The surface this nanobody covers is a greasy patch with a polar rim. It belongs to a eukaryotic HIT domain-containing protein, one of a family named for its histidine triad motif. Nonpolar side chains from a helix, two strands and nearby loops form the center, while an asparagine, a serine and a lysine offer polar or charged partners around it.

Target sequence: MAGDPNEKTIFDKIVSGEMPSHKVYEDERVLAFKDVNPKAPTHILIIPKNKDGLSQLRLAQAPQHVELLGHLMCAIAKIAHEQNLGDYRIVINDGPGAGQSVYHLHAHLLAGRPLGWPPG
Starting nanobody sequence: DVQLVESGGGLVQPGGSLRLSCAASGRTFSDYAYGWFRQAPGKAREFVVAISESGSTNDAVSLEGRFTISRDNAKNTVYLQINSLRPEDTAVYYCASARDAWYAFDGREGNYDYWGQGTLVTVSS

Predicted starting complex, target first:
């Protein structure tokens, strides 16, 4: 396990407003904002505002995290629709071998170009 | 481990320009973000500018755009171009690496994992 589930990360500063971001969606549970280092014409990160111990997806447990994760997925679909993204890909990296560098659960929403297969 | 070695410091006249280099070794250069900090005599080390893995930049607002960071992935090197040099720019300049742009662009020393030894820039008449 690469990240402390109880430790604050840079994404907590984005949620609080201490670090600026280009926000594209926000509700009671999730925040979405543009990646500072985009890999596609659309590259949005979607995060829970309260990490609830989810430094990594591998820590998810039913029933504790089911409502949050379901909400996060529905928010992604809503964002994709509102932004008229058409075809898109969602990526969640778990651990350093998969390229995770911020240990606060986040989904990458990628769109705006053909995406390669296999991914990675 | 990453090893960072700064070079290009020296004595320069006010109004001049200088380019500092930071050679990185010991791991994949293109995967990391980099920043420059400086420490003037008797002062705390301060953030100057950072560059993402893909070349996006973020600089300290107070430096009036006189400091430009760039990177050359083929040479595993980060550069700092300093223009319109002033006596208050006299400092030891440090190159540092961070795990990604999110940590680098916050501009705090604690977000940078590896540091060079510094190179001295002295601005005098």
């Amino acid at each position: 396990m690469a990240g402390d589930p109880n430790e604050k990360t840079i994404f907590d500063k984005i949620v609080s407003g201490e670090m600026p971001s280009h926000k594209v969606y926000e509700d009671e549970r999730v925040l979405a904002f543009k990646d500072v280092n985009p890999k596609a014409p659309t590259h949005i990160l979607i995060i829970p505002k309260n990490k609830d111990g989810l430094s990594q997806l591998r820590l998810a447990q039913a029933p504790q995290h089911v409502e949050l994760l379901g909400h996060l997925m529905c928010a992604i679909a809503k964002i994709a629709h509102e932004q008229n993204l058409g075809d898109y890909r969602i990526v969640i990296n778990d651990g350093p071998g998969a390229g995770q560098s911020v240990y606060h659960l986040h989904a990458h929403l990628l769109a705006g170009r053909p995406l390669g297969w296999p991914p990675g | 481990d990453v090893q960072l070695v700064e070079s290009g410091g020296g004595l320069v006249q006010p109004g001049g320009s200088l380019r500092l280099s930071c050679a990185a070794s010991g791991r994949t250069f293109s995967d990391y973000a980099y920043g420059w900090f400086r420490q003037a005599p008797g002062k705390a080390r301060e953030f100057v500018v950072a560059i993402s893995e893909s070349g996006s930049t973020n600089d300290a607002v107070s430096l009036e755009g006189r400091f430009t960071i760039s990177r050359d992935n083929a040479k595993n090197t980060v550069y700092l171009q300093i223009n319109s040099l002033r006596p208050e720019d006299t400092a030891v300049y440090y190159c540092a690496s961070a795990r990604d742009a999110w940590y680098a662009f916050d501009g705090r020393e604690g977000n940078y994992d590896y540091w060079g030894q510094g190179t001295l820039v002295t601005v005098s008449s």

Residues are numbered sequentially along each chain, not by an antibody scheme. Structures and effects alike are computed by a prediction model, not measured, and real binding may differ.

In the starting design, Trp102 of CDR3 fills the greasy center, touching the target's Phe11, Ile14, Met19, Phe33, Asp35, Val36 and Leu45. Around it, binder Tyr103 meets target Ile10 and Val102, Phe105 meets Val36, Asp100 hydrogen-bonds to Ser101, and Asp106 forms a salt bridge with Lys13. From CDR2, binder Ser52, Glu53 and Ser54 gather around target Asn37. This design is the first parent.

## Design 1: Ser52Thr

The replacement Ser52Thr, in CDR2, is predicted to be beneficial, and this design becomes the parent. Ser52 touches the target's Asn37; Thr52 rests against Val36 instead. The added methyl group probably suits this nonpolar neighbor. Binder Tyr103 also gains a hydrogen bond to the backbone of target Ile10.

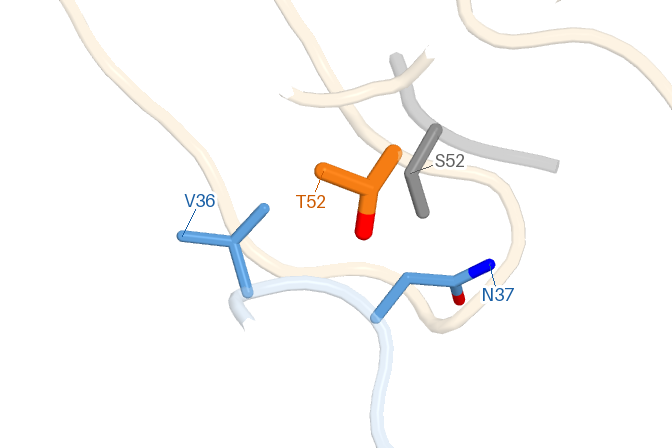
Ser52Thr, with the old side chain in gray, the new one in orange and target residues Val36 and Asn37 in blue. Only one of the repeated predictions is pictured each time, with dashes for its possible hydrogen bonds; the text follows the consensus of the predictions, so the two can differ.

## Design 2: Trp102Gln and Asp106Glu

With Trp102Gln and Asp106Glu made together in CDR3, predicted affinity is far lower, so the parent stays. Trp102 fills the greasy center and Asp106 pairs with the target's Lys13, but the model places neither new residue reliably. Polar Gln is probably a poor substitute for a large aromatic ring, though the two effects cannot be separated here.

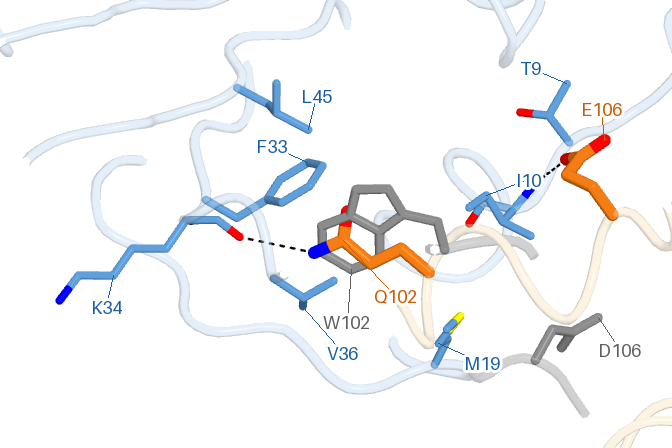
Trp102Gln and Asp106Glu, with target residues Thr9, Ile10, Met19, Phe33, Lys34, Val36 and Leu45.

## Design 3: Tyr103Phe

For Tyr103Phe, in CDR3, the predicted effect is negative, and the parent is kept. Tyr103 touches target Ile10 and Val102 and hydrogen-bonds to the backbone of Ile10. Phe103 has no hydroxyl to make that bond, which may explain the loss, and it now sits against Ser101.

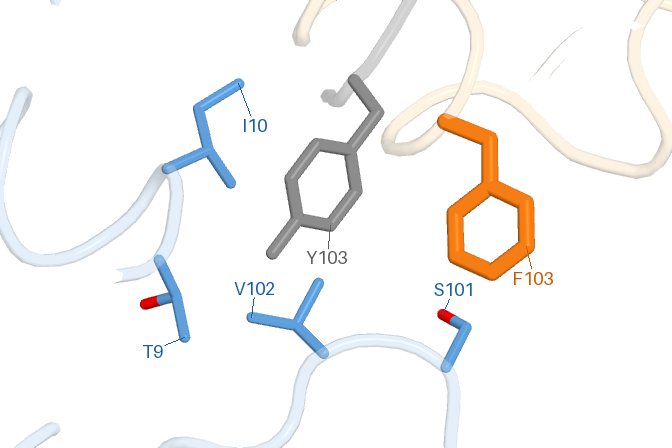
Tyr103Phe, with target residues Thr9, Ile10, Ser101 and Val102.

## Design 4: Glu53Asn

Glu53Asn, in CDR2, is predicted to be deleterious; the parent does not change. Both side chains touch the target's Asn37 and hydrogen-bond to it, so the direct contacts do not explain the result. The shorter Asn may disturb its surroundings: binder Ser54 shifts its contact from Asn37 to the backbone of Val36, and Tyr103 loses its bond to Ile10.

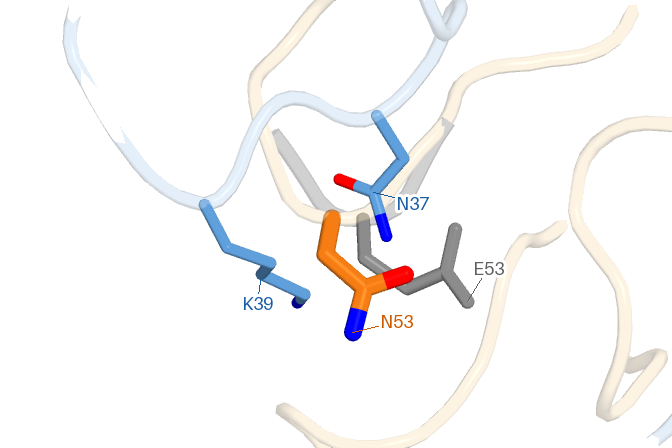
Glu53Asn, with target residues Asn37 and Lys39.

## Design 5: Phe105Gly

Predicted affinity is much lower with Phe105Gly, in CDR3, and the parent remains in place. Phe105 lies against the target's Met19 and Val36. Gly105 has no side chain with which to replace that nonpolar contact, a likely reason for the drop, and the model finds no dependable position for it.

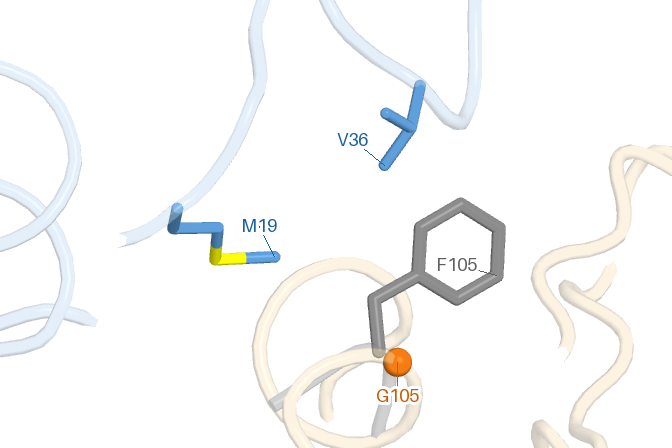
Phe105Gly, with the new design laid onto the parent's pose and target residues Met19 and Val36 shown.

## Design 6: Trp102Ile

The replacement Trp102Ile is predicted to be strongly deleterious, so the parent carries on. Trp102 reaches eight target residues, from Ile10 and Phe11 to Val36 and Leu45. Ile102 is also nonpolar but much smaller and not aromatic, so it probably cannot fill the same space. Its modelled position is unreliable.

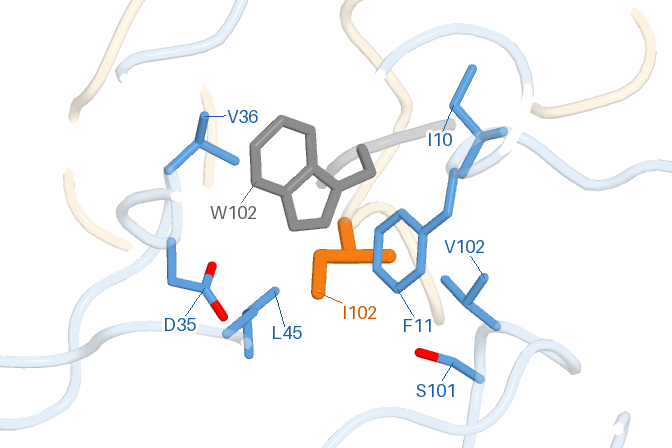
Trp102Ile, with the new design laid onto the parent's pose and target residues Ile10, Phe11, Asp35, Val36, Leu45, Ser101 and Val102 shown.

## Design 7: Ser54Gly and Trp102Tyr

Combining Ser54Gly in CDR2 with Trp102Tyr in CDR3 has a negative predicted effect, and the parent holds. Gly54 keeps a backbone hydrogen bond to target Asn37 but loses the side-chain contacts of Ser54. Tyr102 retains most of Trp102's neighbors, except Met19, and adds a hydrogen bond to the backbone of Val36. Lost side-chain contact at both positions may contribute; the pair does not show which matters more.

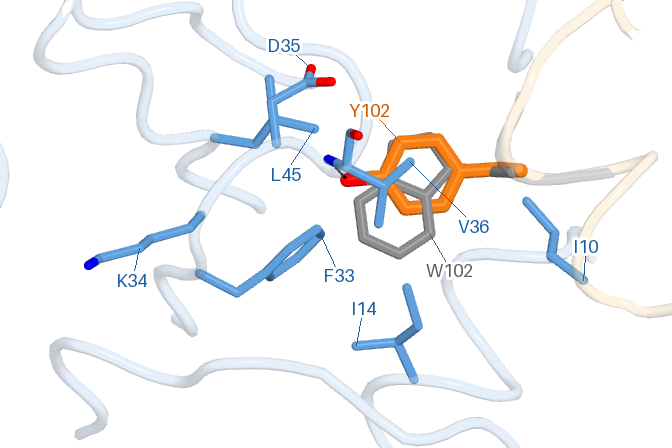
Trp102Tyr, with target residues Ile10, Ile14, Phe33, Lys34, Asp35, Val36 and Leu45.

## Design 8: Asp100Leu

For Asp100Leu, in CDR3, predicted affinity is far lower, and the parent is unchanged. Asp100 touches the target's Ser101 and hydrogen-bonds to it. Leu100 has a nonpolar side chain that cannot make such a bond, which probably accounts for much of the loss. The model gives it no trustworthy placement.

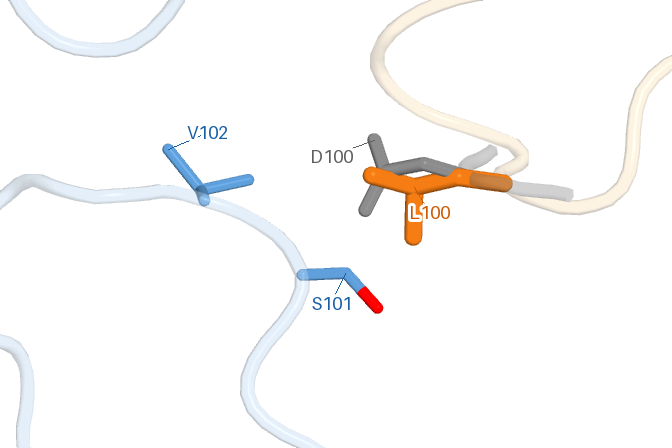
Asp100Leu, with target residues Ser101 and Val102.

## Design 9: Glu53Gln and Asn58Tyr

Glu53Gln and Asn58Tyr, both in CDR2, are together predicted to be beneficial, and this design becomes the parent. Gln53 keeps Glu53's contact and hydrogen bond with target Asn37. Asn58 has no steady contact with the target, whereas Tyr58 lies against Met19 and Pro20. That new aromatic contact may help, but the pair leaves the credit undivided. Binder Ser54 also turns from Asn37 to the backbone of Val36.

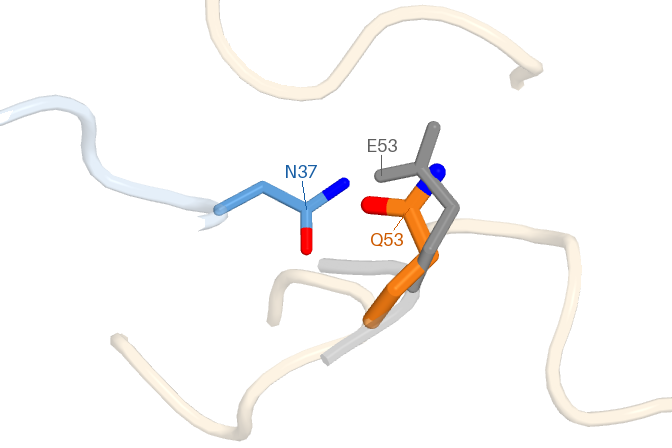
Glu53Gln, with target residue Asn37.

## Design 10: Ser54Arg

Predicted affinity is lower with Ser54Arg, in CDR2, so the parent stands. Ser54 hydrogen-bonds to the backbone of target Val36. Arg54 gives up that bond, touches Asn37 and Pro38, and bonds to the backbone of Pro38. More contact does not bring a gain here, perhaps because a long, charged side chain suits this spot less well than a small polar one.

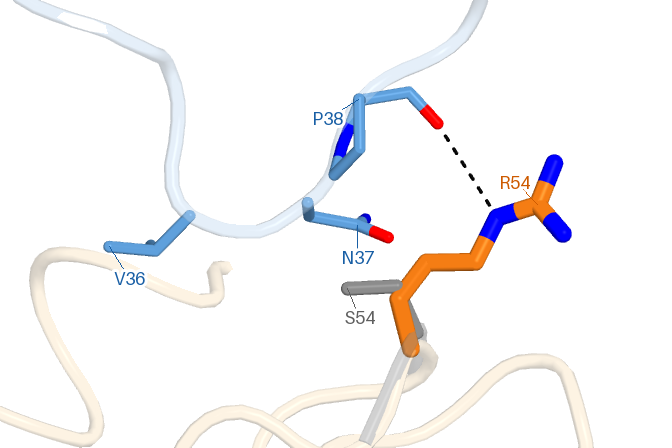
Ser54Arg, with target residues Val36, Asn37 and Pro38.

## Design 11: Trp102Tyr

Trp102Tyr, now made alone and in the newer parent, is predicted to be strongly deleterious; that parent is retained. Tyr102 loses contact with the target's Ile14, Phe33 and Asp35, including a hydrogen bond to Asp35. It gains Val102 and a bond to the backbone of Val36. The smaller ring probably fills the greasy center less completely.

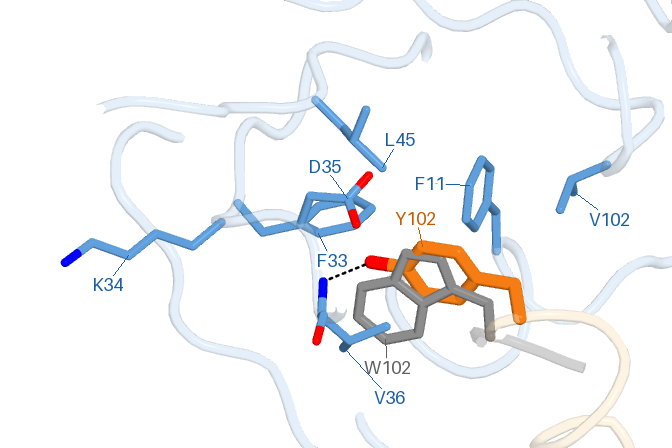
Trp102Tyr, with target residues Phe11, Phe33, Lys34, Asp35, Val36, Leu45 and Val102.

## Design 12: Thr52Ile and Asp106Gln

With Thr52Ile in CDR2 and Asp106Gln in CDR3, the predicted effect is negative, and the parent persists. Ile52 still touches target Val36 but loses Thr52's hydrogen bond to its backbone. Gln106 keeps Ile10 and bonds to the backbone of Ser101, but, being uncharged, it cannot maintain the salt bridge with Lys13. Either loss could contribute.

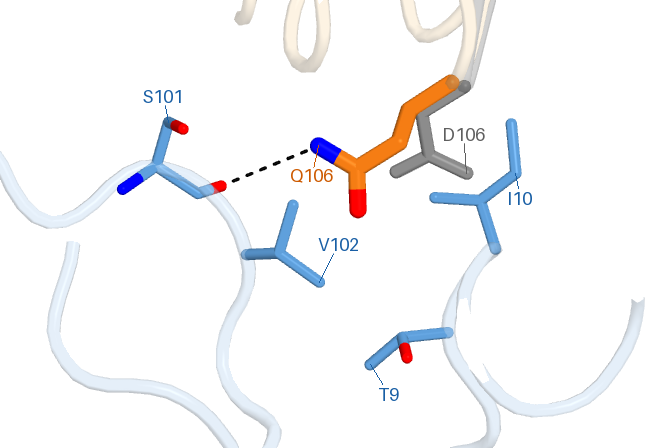
Asp106Gln, with the parent binder laid onto the new pose and target residues Thr9, Ile10, Ser101 and Val102 shown.

## Design 13: Ser54Asn and Asp106Gly

Ser54Asn and Asp106Gly, introduced together, are predicted to be strongly deleterious, so the parent stays. Asn54 trades the bond to the backbone of target Val36 for contact and a hydrogen bond with Asn37. Gly106 loses the salt bridge with Lys13 and keeps only a marginal contact with Ile10. The missing charge is a plausible cause, but neither replacement is isolated.

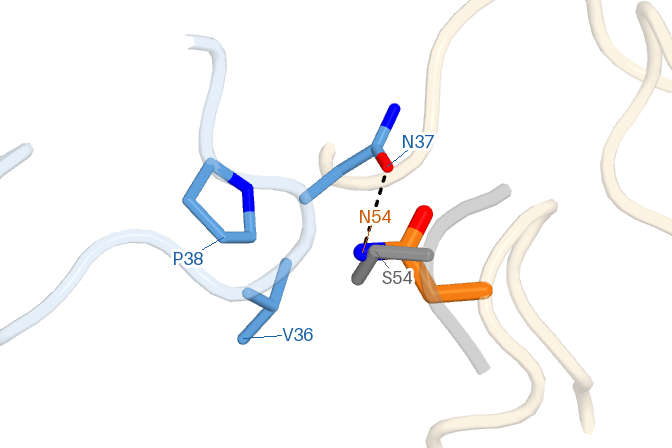
Ser54Asn, with target residues Val36, Asn37 and Pro38.

## Design 14: Tyr103Met

Tyr103Met, in CDR3, is predicted to be beneficial, and this design becomes the parent. Tyr103 touches the target's Ile10 and Val102, without the hydrogen bond to Ile10 seen in an earlier parent. Met103 keeps Val102 and exchanges Ile10 for Ser101. This modest change in contacts does not clearly explain the gain.

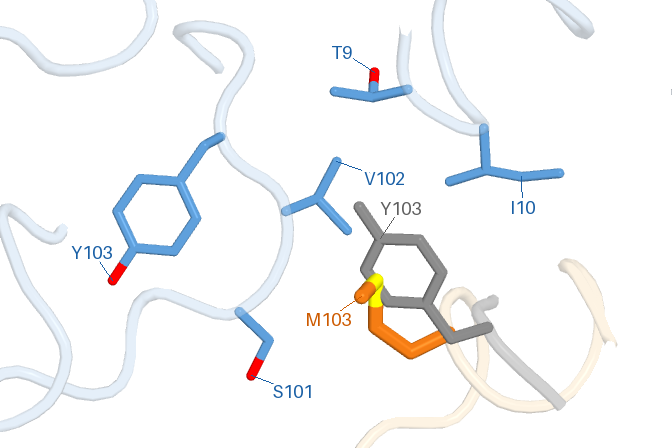
Tyr103Met, with target residues Thr9, Ile10, Ser101, Val102 and Tyr103.

## Design 15: Thr52Tyr and Trp102Val

Pairing Thr52Tyr with Trp102Val gives a far lower predicted affinity, and the parent is kept. Thr52 touches target Val36 and bonds to its backbone, while Trp102 occupies the greasy center. Neither new residue is placed reliably. Val102 is probably too small to replace the Trp, but Tyr52 may also do harm.

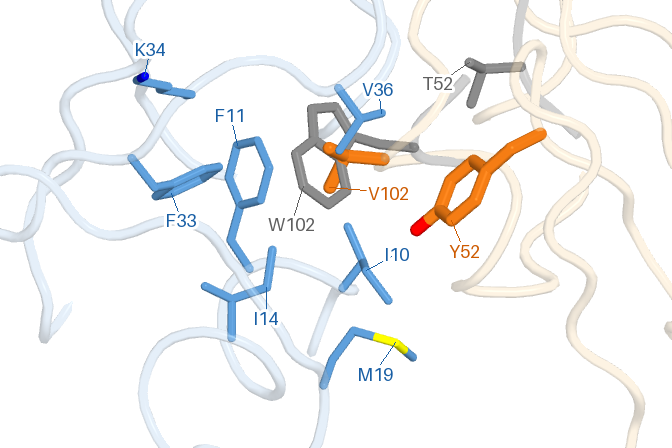
Thr52Tyr and Trp102Val, with target residues Ile10, Phe11, Ile14, Met19, Phe33, Lys34 and Val36.

## Design 16: Gln53Glu

Gln53Glu, which restores the starting residue in CDR2, is predicted to be deleterious; the parent remains. Both side chains touch target Asn37 and hydrogen-bond to it, and Trp102 even gains a bond to Asp35. The listed contacts do not explain the loss, though a neutral side chain may suit this site better than a negative one.

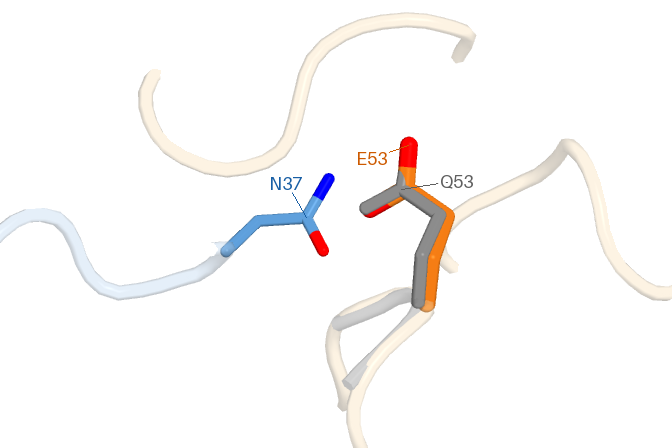
Gln53Glu, with target residue Asn37.

## The best design and its lessons

The best design is the parent left standing after the last comparison. It carries Ser52Thr, Glu53Gln, Asn58Tyr and Tyr103Met, and its predicted affinity is far higher than that of the starting design.

Final nanobody sequence: DVQLVESGGGLVQPGGSLRLSCAASGRTFSDYAYGWFRQAPGKAREFVVAITQSGSTYDAVSLEGRFTISRDNAKNTVYLQINSLRPEDTAVYYCASARDAWMAFDGREGNYDYWGQGTLVTVSS

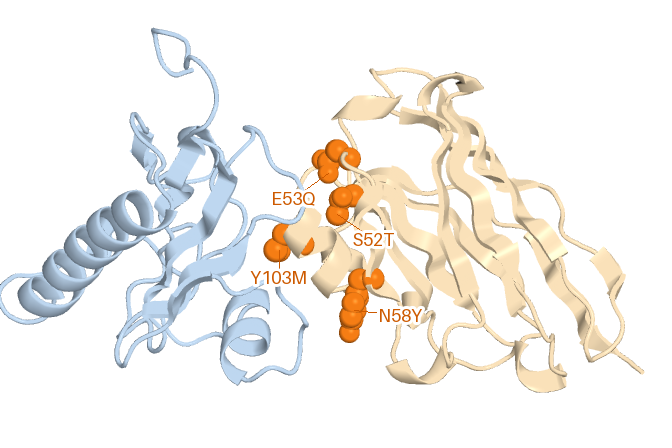
The whole final complex, with the target in pale blue, the binder in pale orange and the side chains that differ from the start as orange spheres.

The predictions favor a large aromatic anchor at the greasy center. Trp102 serves best there: Ile and Tyr are each predicted to be far worse alone, and designs containing Gln or Val also fall far behind. Phe105 adds nonpolar contact beside it, and removing its side chain is costly.

Around this core, the predictions favor polar and charged partners. Asp100 suits the target's Ser101, where Leu does not. Asp106 pairs with Lys13; every design that changes it is predicted to be worse, though always alongside another replacement. At position 103, Met is favored over Tyr, while Phe falls below Tyr in an earlier parent, so nonpolar character alone is no guide.

In CDR2, Thr52 combines a small nonpolar surface with a hydroxyl for Val36. Gln53 is favored over Glu near Asn37, and shorter Asn also loses to Glu. A small polar Ser54 is favored over Arg; Gly and Asn appear only in losing pairs. Tyr58 reaches Met19 and Pro20, but its own share of the gain remains untested.

What to avoid, on these predictions, is shrinking the central aromatic, placing a greasy side chain opposite Ser101, or giving up the negative charge facing Lys13.